# Designing a minibinder against a Haladaptataceae ferritin-like domain

This site asks a binder to cover a shallow-looking run of proline, leucine and phenylalanine side chains while also accommodating the threonines, lysines and glutamates around them. Burying the nonpolar groups can be favorable, but any polar group that loses its water needs a new partner. The target is a ferritin-like domain-containing protein from Haladaptataceae, and the binder is a helical miniprotein of 63 residues.

Target sequence: MTENNRDDERPEESIEALTENLGGGSDSRRGFLKKGATASAAGLGLSAGAGNVAASGDGDETTTQAEGQDEVNPVAVLNYALVLERLEATFYTRGLEEFSEDEIESSDIAGNFGETVQSSLYDQLTTIRDHEQSHVDYLVKTIEKLGGDPVSADQVSFAFPLESPSGFIKTGQTLETTGVSAYDGAINLLKQDNLLTAAATVATVEGRHSAYLNGLTGKSPFPRAFDNAKPPAEILPLVAPFVEGDVKELLEIV

Starting binder: MKTEKEKFLEELKEFFANGAEDTGDLLEFVQDSPGSKLYKEDPEYFEKYLEIWRAEMKKRRER

Predicted starting complex, target first:
């Protein structure tokens, strides 16, 4: 007889309890997903320390002020992240429109794996797209909360070649690695604890996206013990080719 | 004699012509290149870099 009957339930119970503690109110899986999506878009980083962050974050002038520093405005850092997230969200949206589930799951890359990986590939890429959209929504809301003007979808235009289903997956792998480097390189520009926590939760999710796509493309899911942080000036050359117009005018911190 | 910047732009064009199958290959080639790190120091070089990239991206979108 094993002693261990309690561990099987704690992860889901913890998630639902967290949602209800954040004022989500719903006990259903459907209610959790709606509250979780809204909370993760607007408040996941804020919700991580909900009791403390809500009380201090709303009255905390450090989220918008010169203590955020004489060198970099936090709105500018968040808009930099927002443009990158809009790029990723658009990339996945267009790739999943350009290539059908069958085309993706029968691609040359998918053909390297057994049925379990192949049959889930489209759904996993769809989940990643939904994560990128949630990051967009969270950043828009956070920038507005700070009194800033978020870069809107119609202020930026992206273009991607989308050459083949395997090319789509390979480009995704590189963009996710770039996104990890971008968050790691920008997080030290955020001087407020609630913004640091939010960035960390997004960066770890981006790390999981990168690990998944690395595995698909023949790379180690765990390439290093520490990811390579890159400052915005090193990220810009990697993403600017996909941005139509002058991306420098959109991004104050580059 | 060519500068490091001019050599990189030529390498980029050559990689576009011969080495890259898709956009992921292009990004991986650039990711750790010294050329990608010169933006702040040389905006005119960055514009040439970007022109080369955007011409290639447009070509690939149209095929």
């Amino acid at each position: 007889m094993t002693e261990n009957n309690r561990d099987d339930e704690r992860p889901e119970e913890s998630i639902e309890a967290l949602t209800e503690n954040l004022g989500g109110g719903s006990d259903s899986r459907r209610g959790f997903l709606k509250k979780g999506a809204t909370a993760s878009a607007a408040g996941l980083g804020l919700s991580a320390g909900a009791g403390n962050v809500a009380a201090s974050g709303d009255g905390d002038e450090t989220t918008t002020q010169a203590e955020g520093q004489d060198e970099v405005n936090p709105v500018a850092v968040l808009n930099y992240a927002l443009v990158l997230e809009r790029l990723e969200a658009t990339f996945y949206t267009r790739g999943l429109e350009e290539f059908s589930e069958d085309e993706i799951e029968s691609s040359d890359i998918a053909g390297n794996f057994g049925e379990t990986v192949q049959s889930s590939l489209y759904d996993q890429l769809t989940t990643i797209r939904d994560h990128e959209q949630s990051h967009v929504d969270y950043l828009v809301k956070t920038i507005e909360k700070l009194g800033g003007d978020p870069v809107s979808a119609d202020q930026v235009s992206f273009a991607f070649p989308l050459e083949s289903p395997s090319g789509f997956i390979k480009t995704g792998q590189t963009l996710e690695t770039t996104g990890v480097s971008a968050y790691d390189g920008a997080i030290n520009l955020l001087k407020q604890d609630n913004l640091l926590t939010a960035a960390a939760t997004v960066a770890t999710v981006e790390g999981r996206h990168s690990a998944y796509l690395n595995g698909l493309t023949g790379k180690s899911p765990f390439p290093r013990a520490f990811d390579n942080a890159k400052p915005p000036a090193e990220i810009l050359p990697l993403v600017a080719p996909f941005v139509e117009g002058d991306v420098k005018e959109l991004l104050e911190i580059v | 004699m060519k500068t490091e910047k001019e050599k990189f732009l030529e390498e980029l064009k050559e990689f576009f012509a011969n080495g890259a199958e898709d956009t992921g290959d292009l990004l991986e080639f650039v990711q750790d290149s010294p050329g990608s790190k010169l933006y702040k120091e040389d905006p005119e070089y960055f514009e040439k870099y970007l022109e080369i990239w955007r011409a290639e991206m447009k070509k690939r979108r149209e095929r």

All structures and outcomes here are a structural model's predictions, plausible but untested by experiment. Each mutant is made from and compared with the template, the best design up to that point. Substitutions are always in the binder, and because they come in pairs, their separate effects are uncertain.

## Q31D and R54Y

Q31D with R54Y is expected to hurt. In the template, binder Q31 only grazes the target, while R54 hydrogen-bonds to the backbone of target V243 and G245. The mutant cannot be placed reliably, so its contacts are unknown. The rigid tyrosine may fit poorly where flexible arginine lay.

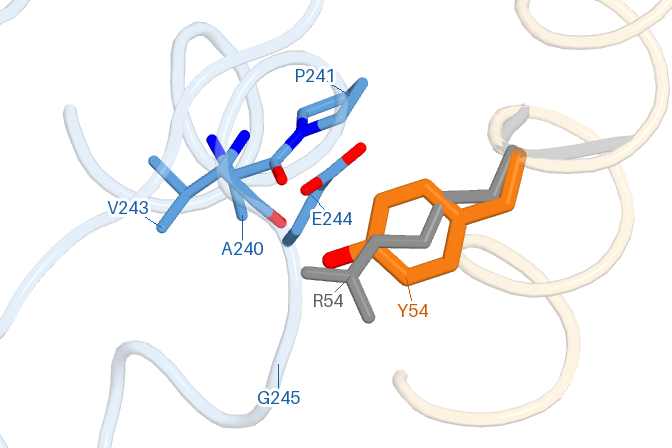
R54Y overlaid on the template's pose near target A240, P241 and V243–G245, with the old side chain gray, the new one orange and target residues blue. Each close-up shows one of several predicted models, with close polar atoms joined by dashes; only those that persist from model to model count as bonds in the text.

## W53Y and R60K

These substitutions are expected to hurt badly. Binder W53 rests on target P241, and R60 lies against target P161 and forms a salt bridge with E163. Tyrosine adds a hydroxyl and lysine offers fewer hydrogen bonds than arginine, but without a dependable pose neither can be blamed.

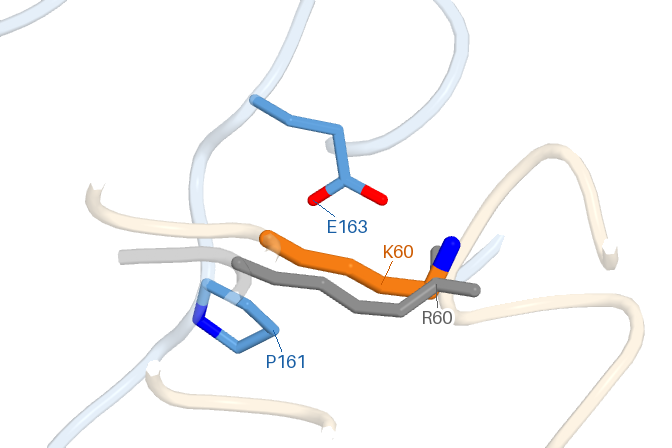
R60K beside target P161 and E163.

## F46V and R54W

A large setback is expected from F46V with R54W. Binder F46 covers target L236 and P237, which the shorter valine probably cannot reach as well. Tryptophan puts a bulky ring in place of R54 and its backbone hydrogen bonds. The mutant's placement is uncertain.

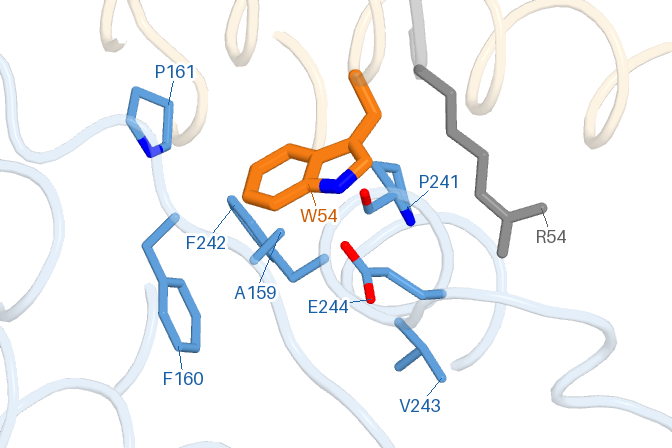
R54W overlaid on the template's pose near target P161 and P241–E244.

## E21W and G24L

This pair is expected to hurt. Binder E21 only brushes target E163, but G24 comes close enough to hydrogen-bond to target T171 through its backbone. No trustworthy pose emerges, possibly because that close approach leaves no room for leucine.

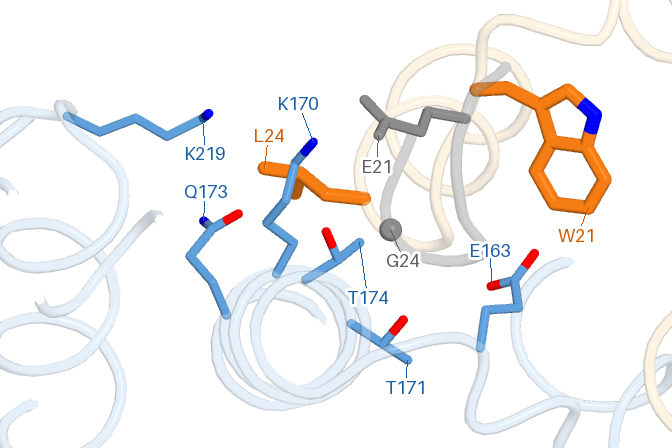
G24L and E21W overlaid on the template's pose near target E163, K170, T171 and T174.

## D25N and F46R

Combining D25N with F46R is expected to hurt. Asparagine removes the charge that pairs binder D25 with target K170, and arginine brings a charge to the nonpolar target L236 and P237. Either could explain why the mutant finds no settled position.

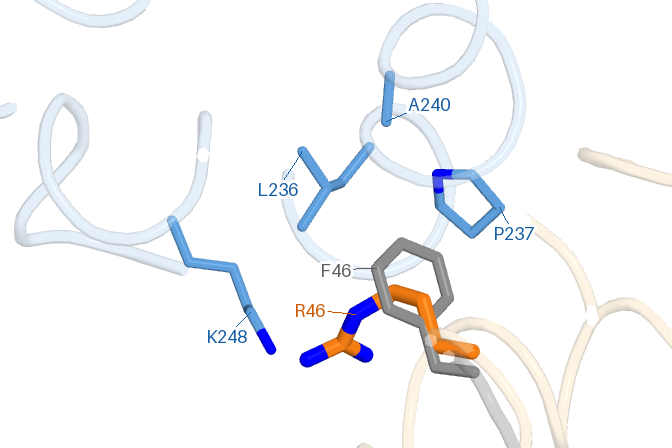
F46R overlaid on the template's pose near target L236, P237, A240 and K248.

## R54E and R61L

R54E with R61L is expected to make little difference, and the template stays. Binder E54 loses the arginine's hydrogen bonds, while L61 keeps target A159 and P161 but not F160. The R54 hydrogen bonds therefore look dispensable in this pairing, and position 61 may serve mainly as nonpolar cover.

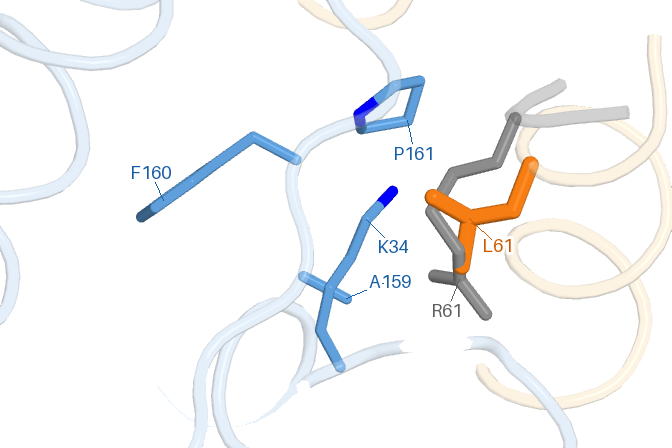
R61L beside target A159, F160 and P161.

## D22N and T23A

These changes are expected to help greatly, and the mutant becomes the template. Binder N22 stays against target G167 and K170 without aspartate's salt bridge. A23 gives up threonine's side-chain hydrogen bond to target E163, keeping the backbone one and the contact with P161.

The pose shifts: binder E28 now pairs with target K170 in place of D25, and binder Q31 hydrogen-bonds to target T178. The smaller alanine may let helix 2 settle better, though N22 could also contribute.

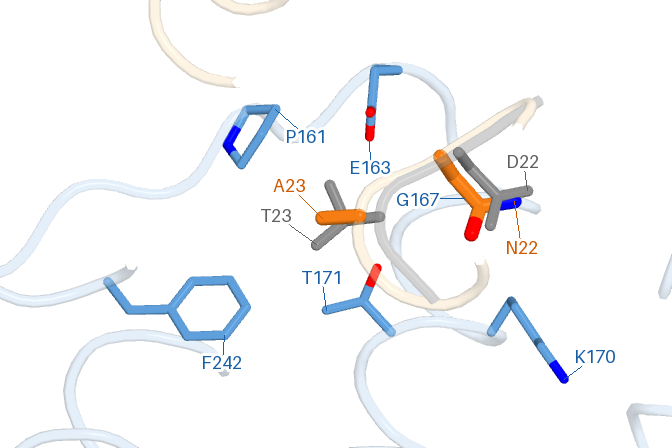
T23A and D22N near target P161, E163, G167, K170, T171 and F242.

## L27V and R61E

L27V with R61E is expected to hurt considerably. Binder L27 reaches target T174, L175 and L238, whereas valine touches T174 and F242. E61 retains only target P161. As the pose moves, binder Q31 and D32 lose their polar bonds to target T178 and K230. Valine may be too short here, and glutamate a poorer nonpolar cover than arginine or leucine.

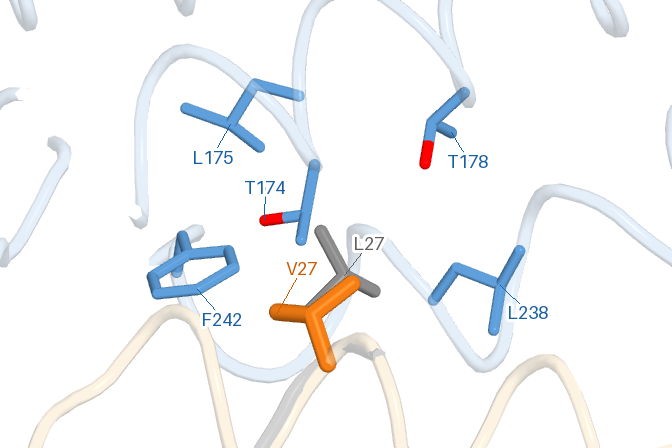
L27V among target T174, L175, T178, L238 and F242.

## L12F and W53F

This pair is expected to help, and both substitutions pass into the template. Binder position 12, in helix 1, makes no lasting target contact before or after. F53 keeps tryptophan's contact with target P241 but releases F242. In the shifted pose, binder F46 meets target L236 and Y49 hydrogen-bonds to the backbone of target P237. A smaller, fully nonpolar ring may seat helix 4 better, or F12 may act through the binder's own fold.

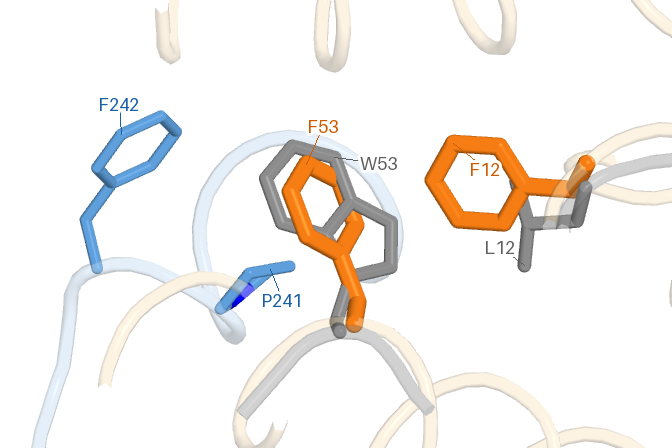
W53F and L12F, with target P241 and F242.

## Q31I and M57L

Q31I with M57L is expected to hurt sharply. Binder Q31 hydrogen-bonds to target T178 and the T174 backbone, which isoleucine's side chain cannot do, and only its backbone bond to target K230 survives. L57 keeps methionine's contacts with target P161 and F242 and adds P241. The lost polar bonds are a plausible cause, but leucine may share the blame.

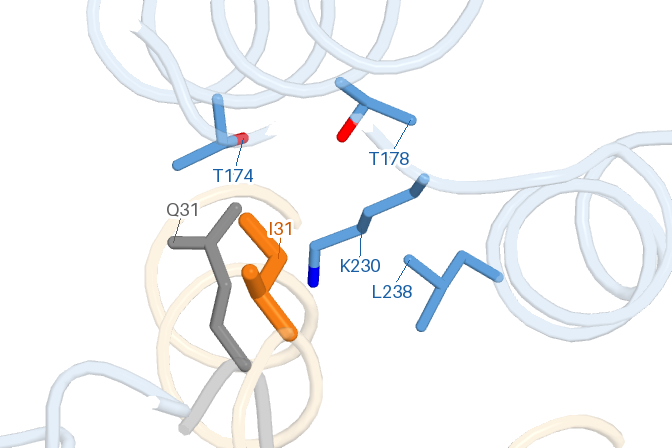
Q31I near target T174, T178, K230 and L238, with the template overlaid on the new pose.

## S36A and K40L

The expectation for S36A with K40L is that it hurts a great deal. Binder S36 skims target P237 and L238, and alanine loses that light touch. K40 stretches to target A233 and V254, whereas leucine turns to P237. Lysine's length may matter more here than added hydrophobicity.

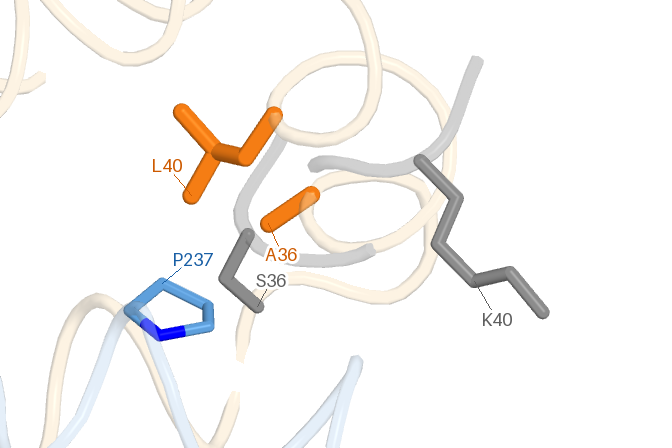
K40L and S36A with target P237, the template overlaid on the new pose.

## G19N and M57L

This mutant is expected to hurt severely. Neither residue at binder loop position 19 holds a target contact. L57 again adds target P241, while binder Q31 loses its bond to the target T174 backbone. Branched leucine may fit less well than flexible methionine, or the loop may need glycine; the contacts do not settle it.

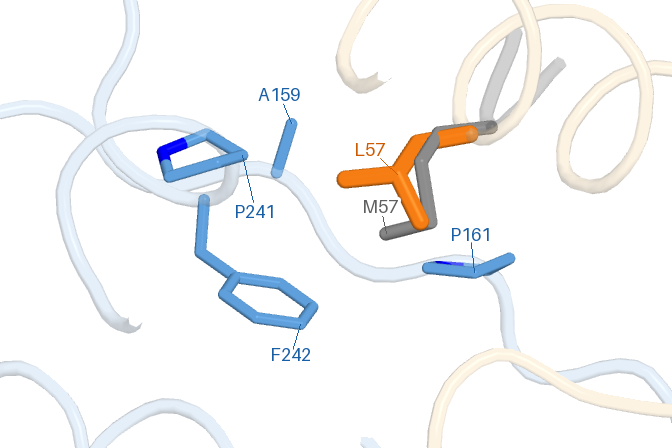
M57L beside target A159, P161, P241 and F242.

## D25N and Q31S

D25N with Q31S is expected to hurt markedly. Binder position 25 now only brushes target K170, with either residue. S31 bonds to target K230 and touches L238 but leaves T174, T177 and T178, and binder D32 loses its salt bridge to K230. Serine is polar but probably too short to replace glutamine.

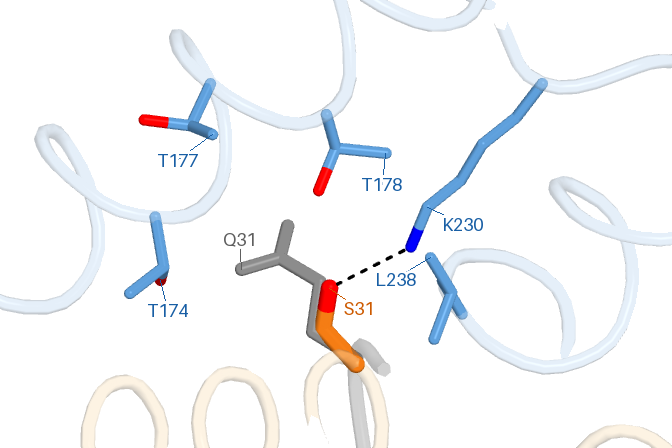
Q31S among target T174, T177, T178, K230 and L238.

## E28S and M57I

Together these are expected to hurt heavily. Binder E28 forms salt bridges with target K170 and K219, while serine manages only a hydrogen bond to K219. I57 adds target P241, as leucine does, and the shifted pose pulls binder Q31 off target T174 and T177. Both lost charge and branching could contribute.

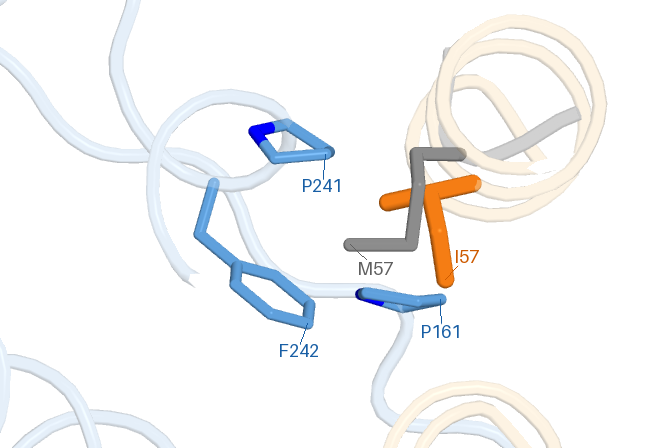
M57I beside target P161, P241 and F242, with the template overlaid on the new pose.

## N22Y and R54F

N22Y with R54F is expected to hurt substantially. Binder Y22 adds target S166 to asparagine's contacts. F54 lies on target A240 and P241 without arginine's backbone hydrogen bonds. The pose moves, breaking the salt bridge between binder D32 and target K230. Since R54E is tolerated in an earlier template, ring bulk seems a likelier problem than the lost arginine bonds.

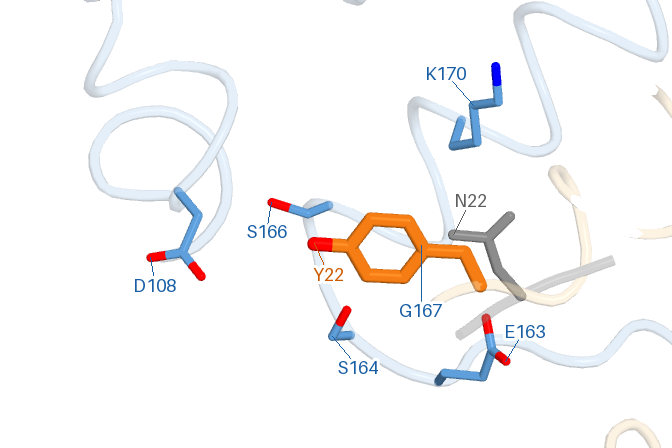
N22Y near target S166, G167 and K170, with the template overlaid on the new pose.

## The final design

The best design carries L12F, D22N, T23A and W53F. It is expected to be far better than the start, and its interface is predicted with confidence.

Final binder: MKTEKEKFLEEFKEFFANGAENAGDLLEFVQDSPGSKLYKEDPEYFEKYLEIFRAEMKKRRER

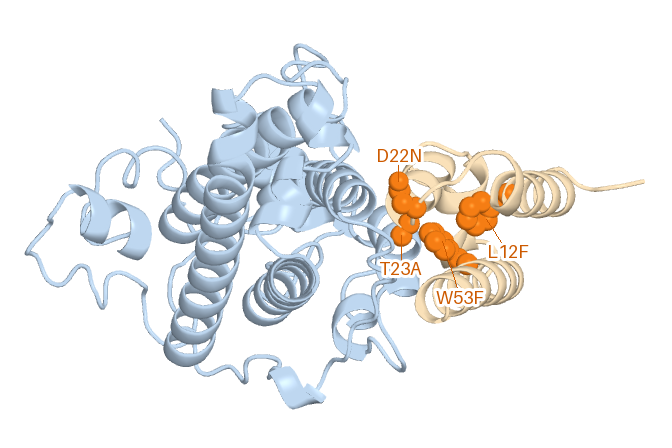
The final complex, with the target pale blue, the binder pale orange and the side chains that differ from the start as orange spheres.

## What this target wants

Along binder helix 2, the predictions favor small residues at 23 and 24, where the backbone bonds to target E163 and T171, preceded by neutral N22. Leucine at 27 covers target L175, L238 and F242. Glutamine at 31 reaches target T174 and T178, and acidic E28 and D32 meet target lysines 170, 219 and 230.

On helix 4, they favor binder F46, Y49, L50 and F53 over the nonpolar residues of target L236–P241, flexible M57 between target P161 and F242, and R60 against target E163. In helix 3, the long binder K40 reaches target A233 and V254.

The predictions disfavor aromatic rings at binder position 54, branched residues at 57, shorter side chains at 27 and 31, and valine or arginine at 46, although each is tested only alongside another substitution. Extra nonpolar contact alone does not make a better predicted design.